Target, tRNA-uridine aminocarboxypropyltransferase (possibly just one domain of it): MIRFCLQCLKTKKACICEWITPITTDIELIILQHPTEAKRPLGTAKILSLSLVNCRTFIGENFSEHSELNQLLADDSYHHQVLFLDNESKAIGTDKALLQKKQRVILLDGTWKKAYKMWQLSTNLHSLPKVHLNTDLSGNYRVRKAPKDNALSTAEAGYHILTQLDNDCVASNNVEKFDSILTAFDNMIEFHISQMPEGVFEKNYRS

Starting binder, a nanobody: DVQLVESGGGLVQPGGSLRLSCAASESIFRFRTMAWYRQGPGEQRELVAVITSKGLIKYADSVKGRFTISRDNAKNMVYLLMSNLRPEDTAVYYCNRIFYEPWGQGTQVTVSS

The site centers on a largely helical stretch of the target from D179 to Y205, plus E156. Its acidic side chains, including D186 and E190, lie alongside hydrophobic ones such as L182, I193 and F201. At the start, the nanobody's CDR1 meets target E156, D179 and L182, CDR2 runs from D186 to F201, and CDR3 reaches E156 and Y205.

Numbering is sequential along each chain, with no antibody scheme, and every residue I mention above 113 is the target's. All structures and binding effects here are model predictions, and none is an experimental measurement. Each round is compared with the parent sequence, meaning the best design up to that point.

Round 1 is Y100D in CDR3, and its predicted effect on binding is favorable. The tyrosine has no steady contact with the target, and the aspartate only grazes target A151. The pose shifts, however, and binder T33 comes to rest against target I189. The benefit may therefore come indirectly, from how the nanobody sits. Y100D joins the parent sequence.

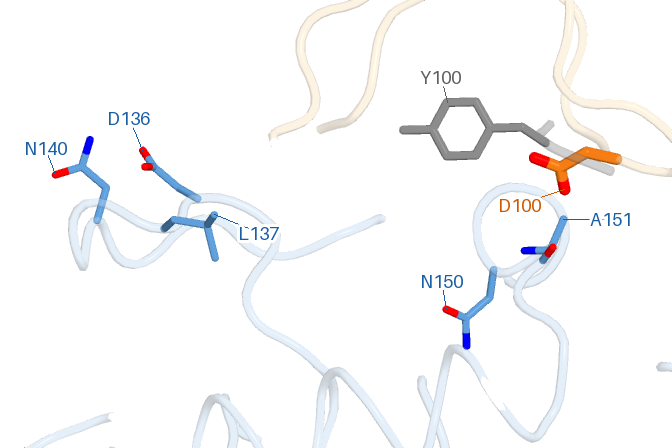
Y100D near target N150 and A151, with the old side chain in gray, the new one in orange and target residues in blue. Here and below, any dashes link polar atoms that lie close in one sampled model; the text goes by what most predictions agree on, which may be fewer bonds.

In round 2, where T52S, L56F and Y59L are made together in CDR2, the predicted affinity climbs. S52 keeps the threonine's hydrogen bond to target E190 but gives up its contact with I193. F56 lies against E190, I193 and S194, as the leucine does. L59 loses a backbone hydrogen bond to E198 and just brushes F201.

The pose shifts too: binder T33 gains hydrogen bonds to D186 and V50 settles against F201, while K54 stops packing against E190. The new polar contacts could account for the gain, but no single substitution can be credited. All three carry forward.

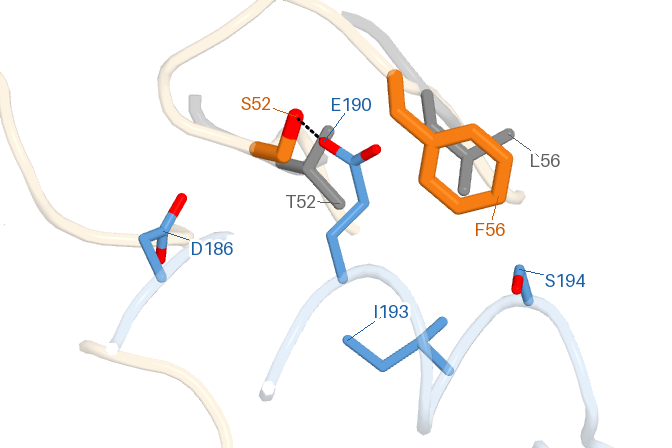
T52S and L56F with target D186, E190, I193 and S194.

Under round 3's E26T, T33F and K54T, predicted binding to the target is worse. Position 26 in CDR1 has no steady contact either way. F33, also in CDR1, spreads over target F185, D186, I189, E190 and I193, but loses the threonine's hydrogen bonds to D186. In CDR2, T54 gives up the lysine's hydrogen bond to N187 and salt bridge to E190, and the nanobody adopts a different pose. My reading is that extra packing does not repay the lost polar contacts, though the effects cannot be separated. The parent sequence stands.

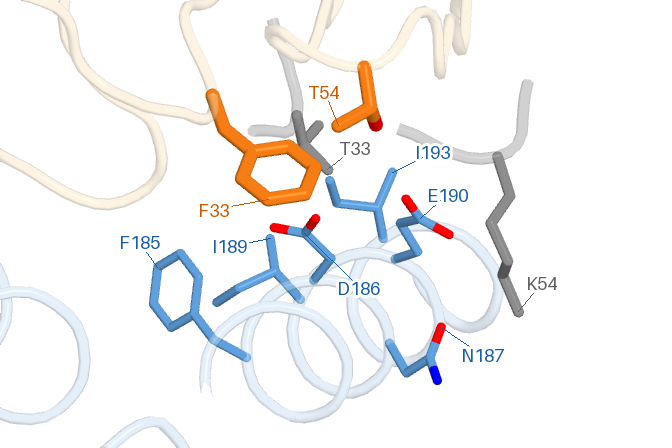
T33F and K54T with target F185, D186, N187, I189, E190 and I193.

If S52Y is engineered into CDR2, as in round 4, the target is expected to find the binder a far looser partner. The serine sits against target E190 and hydrogen bonds to it, whereas the tyrosine variant has no reliable pose. Serine and threonine both fit here, so the likely problem is a ring too large for a spot so close to the helix. S52 stays.

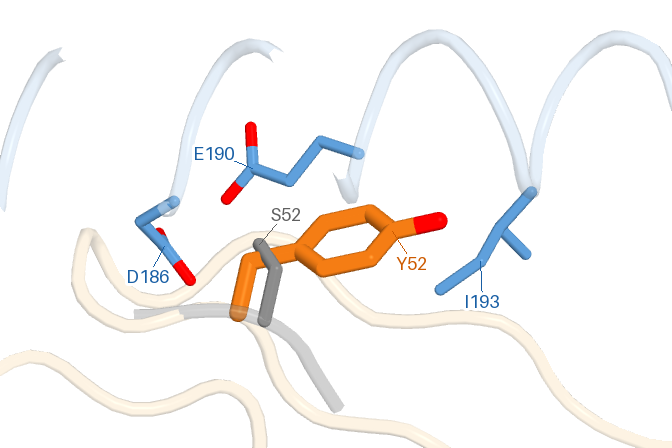
S52Y with target D186, E190 and I193.

Round 5 tries D100N, which comes out about neutral for predicted binding. The aspartate, in the current parent sequence, only skims target N150, and the asparagine has no steady contact. The negative charge thus seems dispensable, and round 1's gain may owe more to replacing tyrosine with something small and polar. D100 is retained.

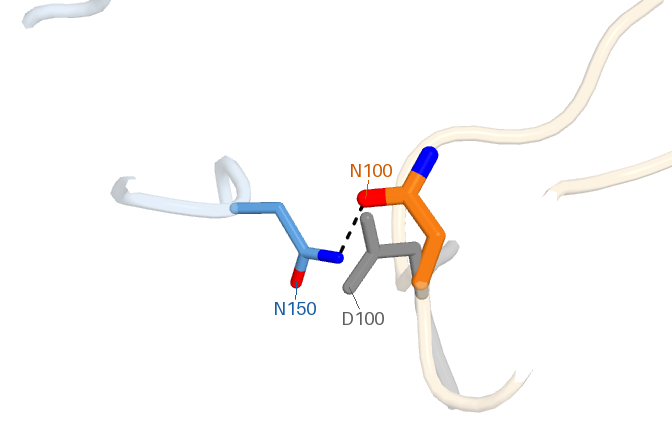
D100N beside target N150.

Where S27I, R30K and S52P are combined in round 6, the modelled affinity drops sharply. In the parent sequence, CDR1's S27 grazes target H160, R30 forms a salt bridge with D179, and S52 hydrogen bonds to E190. The variant cannot be placed with confidence. Lysine keeps the charge at 30, whereas proline removes the hydroxyl at 52 and constrains the backbone. That makes S52P a plausible suspect, without clearing the other two. None is kept.

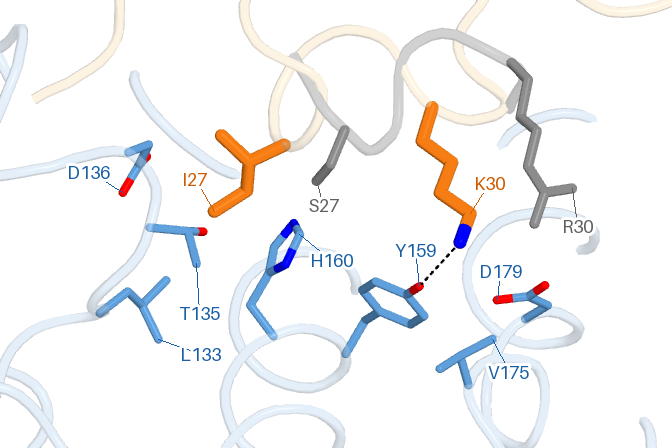
S27I and R30K with target residues including Y159, H160 and D179.

Under I98E, in round 7, predicted binding is much worse. This CDR3 isoleucine lightly touches target I189 and I193, and with glutamate no dependable pose emerges. A carboxylate is costly to bury beside hydrophobic side chains, especially on an already acidic helix, which may be why so light a contact matters. I98 stays.

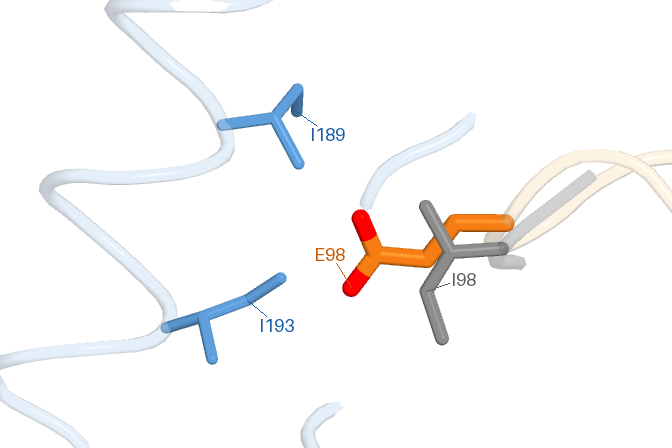
I98E with target I189 and I193.

If round 8's I28F goes into CDR1, the target is predicted to find the nanobody a looser partner. The isoleucine nestles against target E156, Y159 and L182, while the phenylalanine holds no steady contact. The pose shifts, bringing binder F31 onto T183 and binder D61 close to the similarly charged E202. The ring presumably cannot fit where the compact, branched side chain does, so the parent sequence keeps I28.

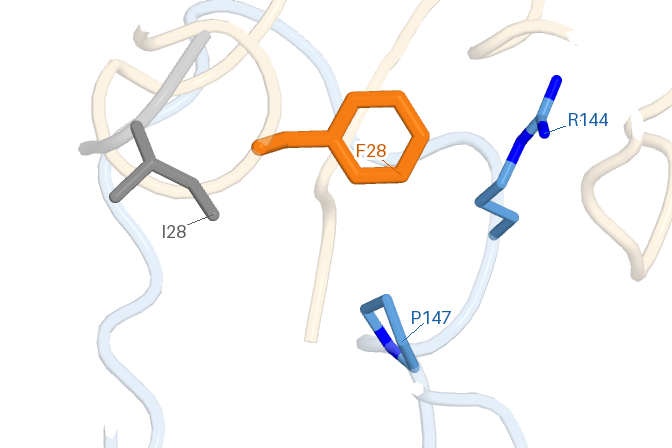
I28F with target R144 and P147, the old binder laid onto the new pose.

Round 9 is K54Y, and its computed effect on binding is strongly unfavorable. The lysine hydrogen bonds to target N187 and pairs with E190, and the tyrosine variant yields no trustworthy pose. Together with round 3, this suggests that a long, positively charged side chain suits this acidic part of the helix. K54 remains.

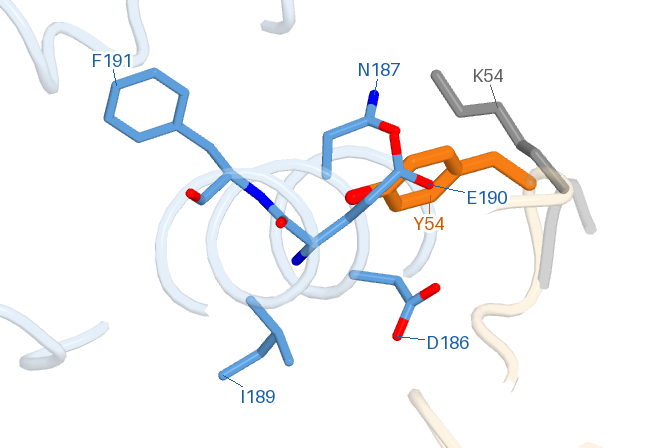
K54Y near target D186, N187 and E190, the variant laid onto the earlier design's pose.

Where V50F is made in round 10, the predicted affinity falls steeply. This CDR2 valine rests against target I193 and F201, and the variant has no convincing pose. Phenylalanine is hydrophobic too, so size is the likelier trouble: valine may already fill the available space. V50 is kept.

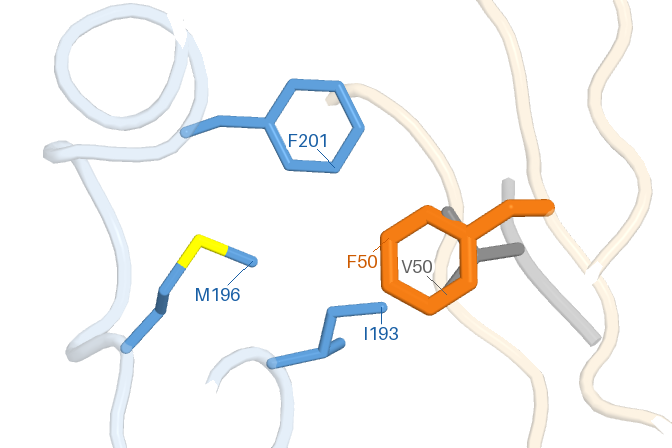
V50F with target I193, M196 and F201.

Under round 11's T33S, modelled binding is far worse. Serine preserves the backbone and side-chain hydrogen bonds to target D186, but without threonine's methyl group it loses the packing against I189. The pose shifts, binder I28 comes away from Y159 and L182, and binder D61 approaches the negative charge of E202. The hydroxyl alone appears insufficient, and threonine's branched shape may help seat CDR1. T33 stays.

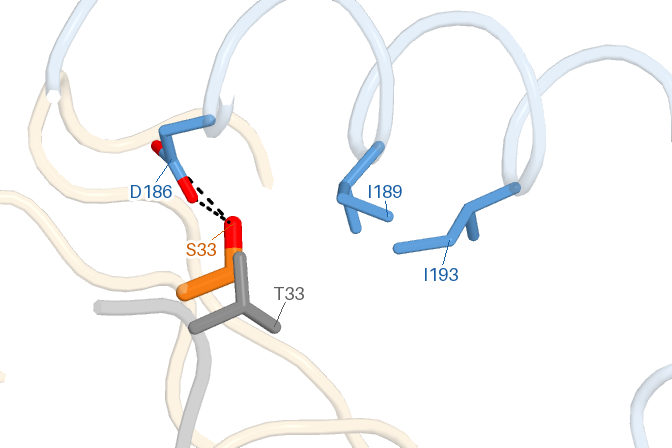
T33S with target D186, I189 and I193.

If R32Y is built into CDR1, as in round 12, the target is expected to find the binder a tighter partner. The arginine forms a salt bridge with target E156. The tyrosine hydrogen bonds to that same glutamate and also packs against it and F185. Keeping a polar link while covering an aromatic neighbor probably explains the gain, which comes despite binder I28 losing Y159 and R30 losing its salt bridge to D179. R32Y enters the parent sequence.

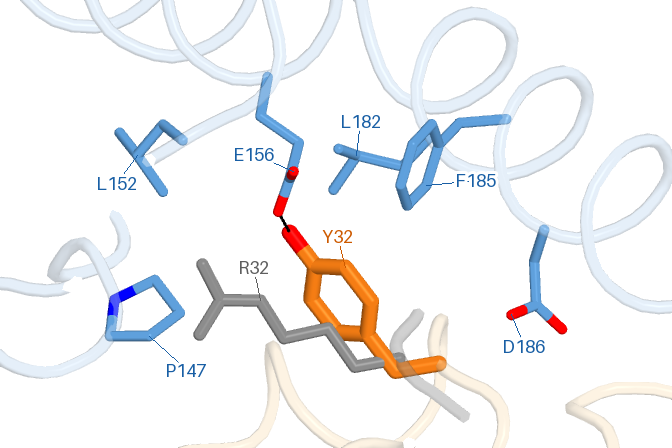
R32Y with target residues including E156, L182, F185 and D186.

Round 13 combines S53D, K54L and L59R in CDR2, with a strongly unfavorable predicted effect. In the parent sequence, S53 hydrogen bonds to target D186, K54 engages N187 and E190, and L59 only brushes E198 and F201. The variant has no reliable pose. Putting a carboxylate beside D186 while removing the positive charge beside E190 would plausibly turn attraction into repulsion, though the blame cannot be apportioned. All three are dropped.

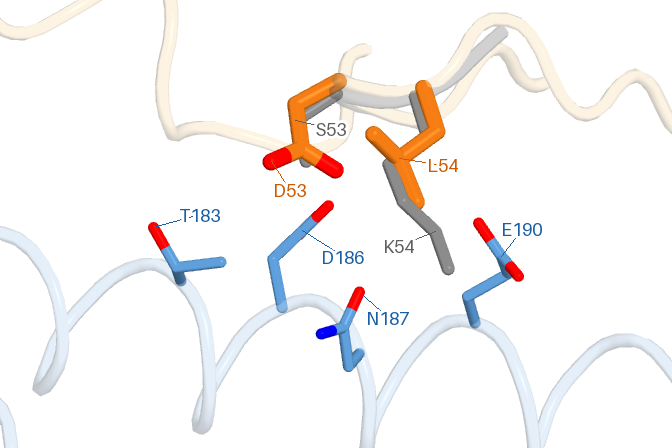
S53D and K54L with target T183, D186, N187 and E190, the variant laid onto the earlier design's pose.

Where S27N is made in round 14, the computed affinity falls a long way. The serine now just grazes target R144, and the asparagine has no steady contact. As the pose shifts, binder I28 regains Y159 and E101 meets N150, while I98 loses I193. These modest changes do not really explain so large a drop. S27 is retained.

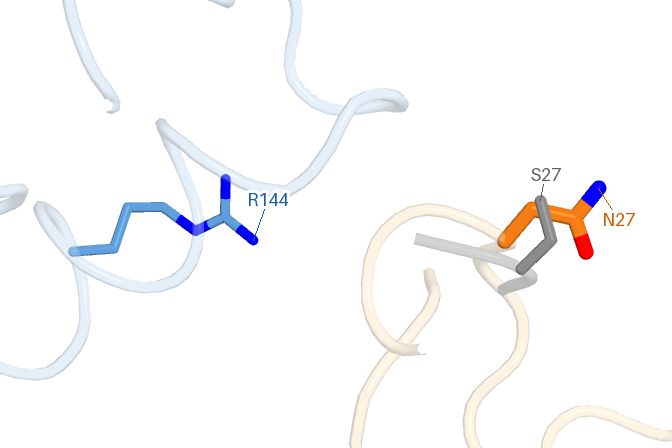
S27N beside target R144.

Under T33P, S53D and R97E in round 15, predicted binding is much worse. T33 and S53 both hydrogen bond to target D186 in the parent sequence, and CDR3's R97 lies against P147 and forms a salt bridge with E156. No credible pose is found for the variant. Proline has neither a hydroxyl nor a backbone NH to donate, and each new carboxylate replaces the partner of an acidic target residue. Any of these could be responsible, and none is carried forward.

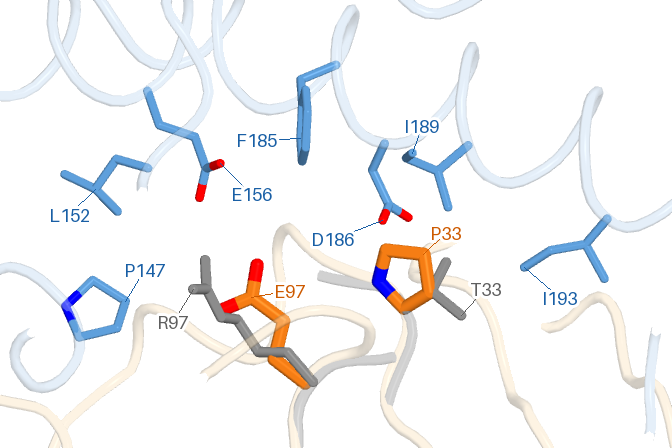
T33P and R97E with target residues including P147, E156 and D186, the variant laid onto the earlier design's pose.

The best design overall is the one from round 12, carrying R32Y, T52S, L56F, Y59L and Y100D. It is predicted to bind far better than the starting nanobody, and its interface is modelled with confidence.

Final sequence: DVQLVESGGGLVQPGGSLRLSCAASESIFRFYTMAWYRQGPGEQRELVAVISSKGFIKLADSVKGRFTISRDNAKNMVYLLMSNLRPEDTAVYYCNRIFDEPWGQGTQVTVSS

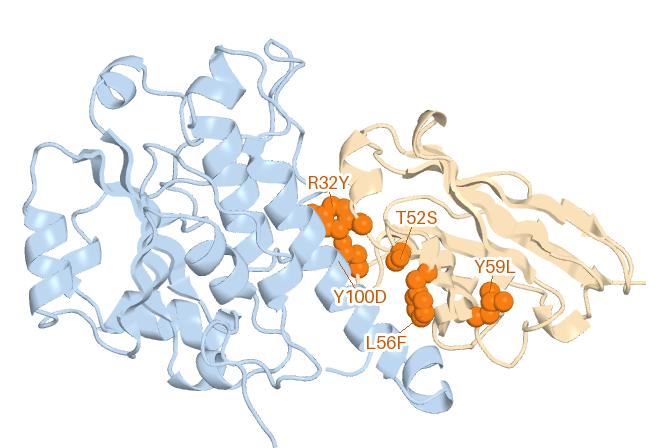
The whole final complex, with the target in pale blue, the binder in pale orange and the side chains that differ from the start as orange spheres.

For this target, the predictions favor hydrogen bond donors along the acidic helix: threonine at binder position 33 and serine at 53 for target D186, a small hydroxyl side chain at 52 for E190, and lysine at 54 for N187 and E190. At target E156 they favor tyrosine at 32, which also covers F185, alongside the salt bridge from R97. The evidence for 53 and 97 rests on contacts and combined substitutions only.

Around that polar core, the models prefer hydrophobic side chains of the right size: isoleucine at 28 against target L182, valine at 50 against F201, and isoleucine at 98 against I193. Binder F31, F56, K58 and F99 add further packing. Position 100 does equally well with aspartate or asparagine, and 27 is best left as serine, for reasons that remain unclear.

The predictions argue against aromatic rings at 28, 50, 52 and 54, against trimming T33 to serine, and against a carboxylate at 98. More tentatively, they also disfavor prolines at 33 or 52 and new negative charges facing target E156 or D186.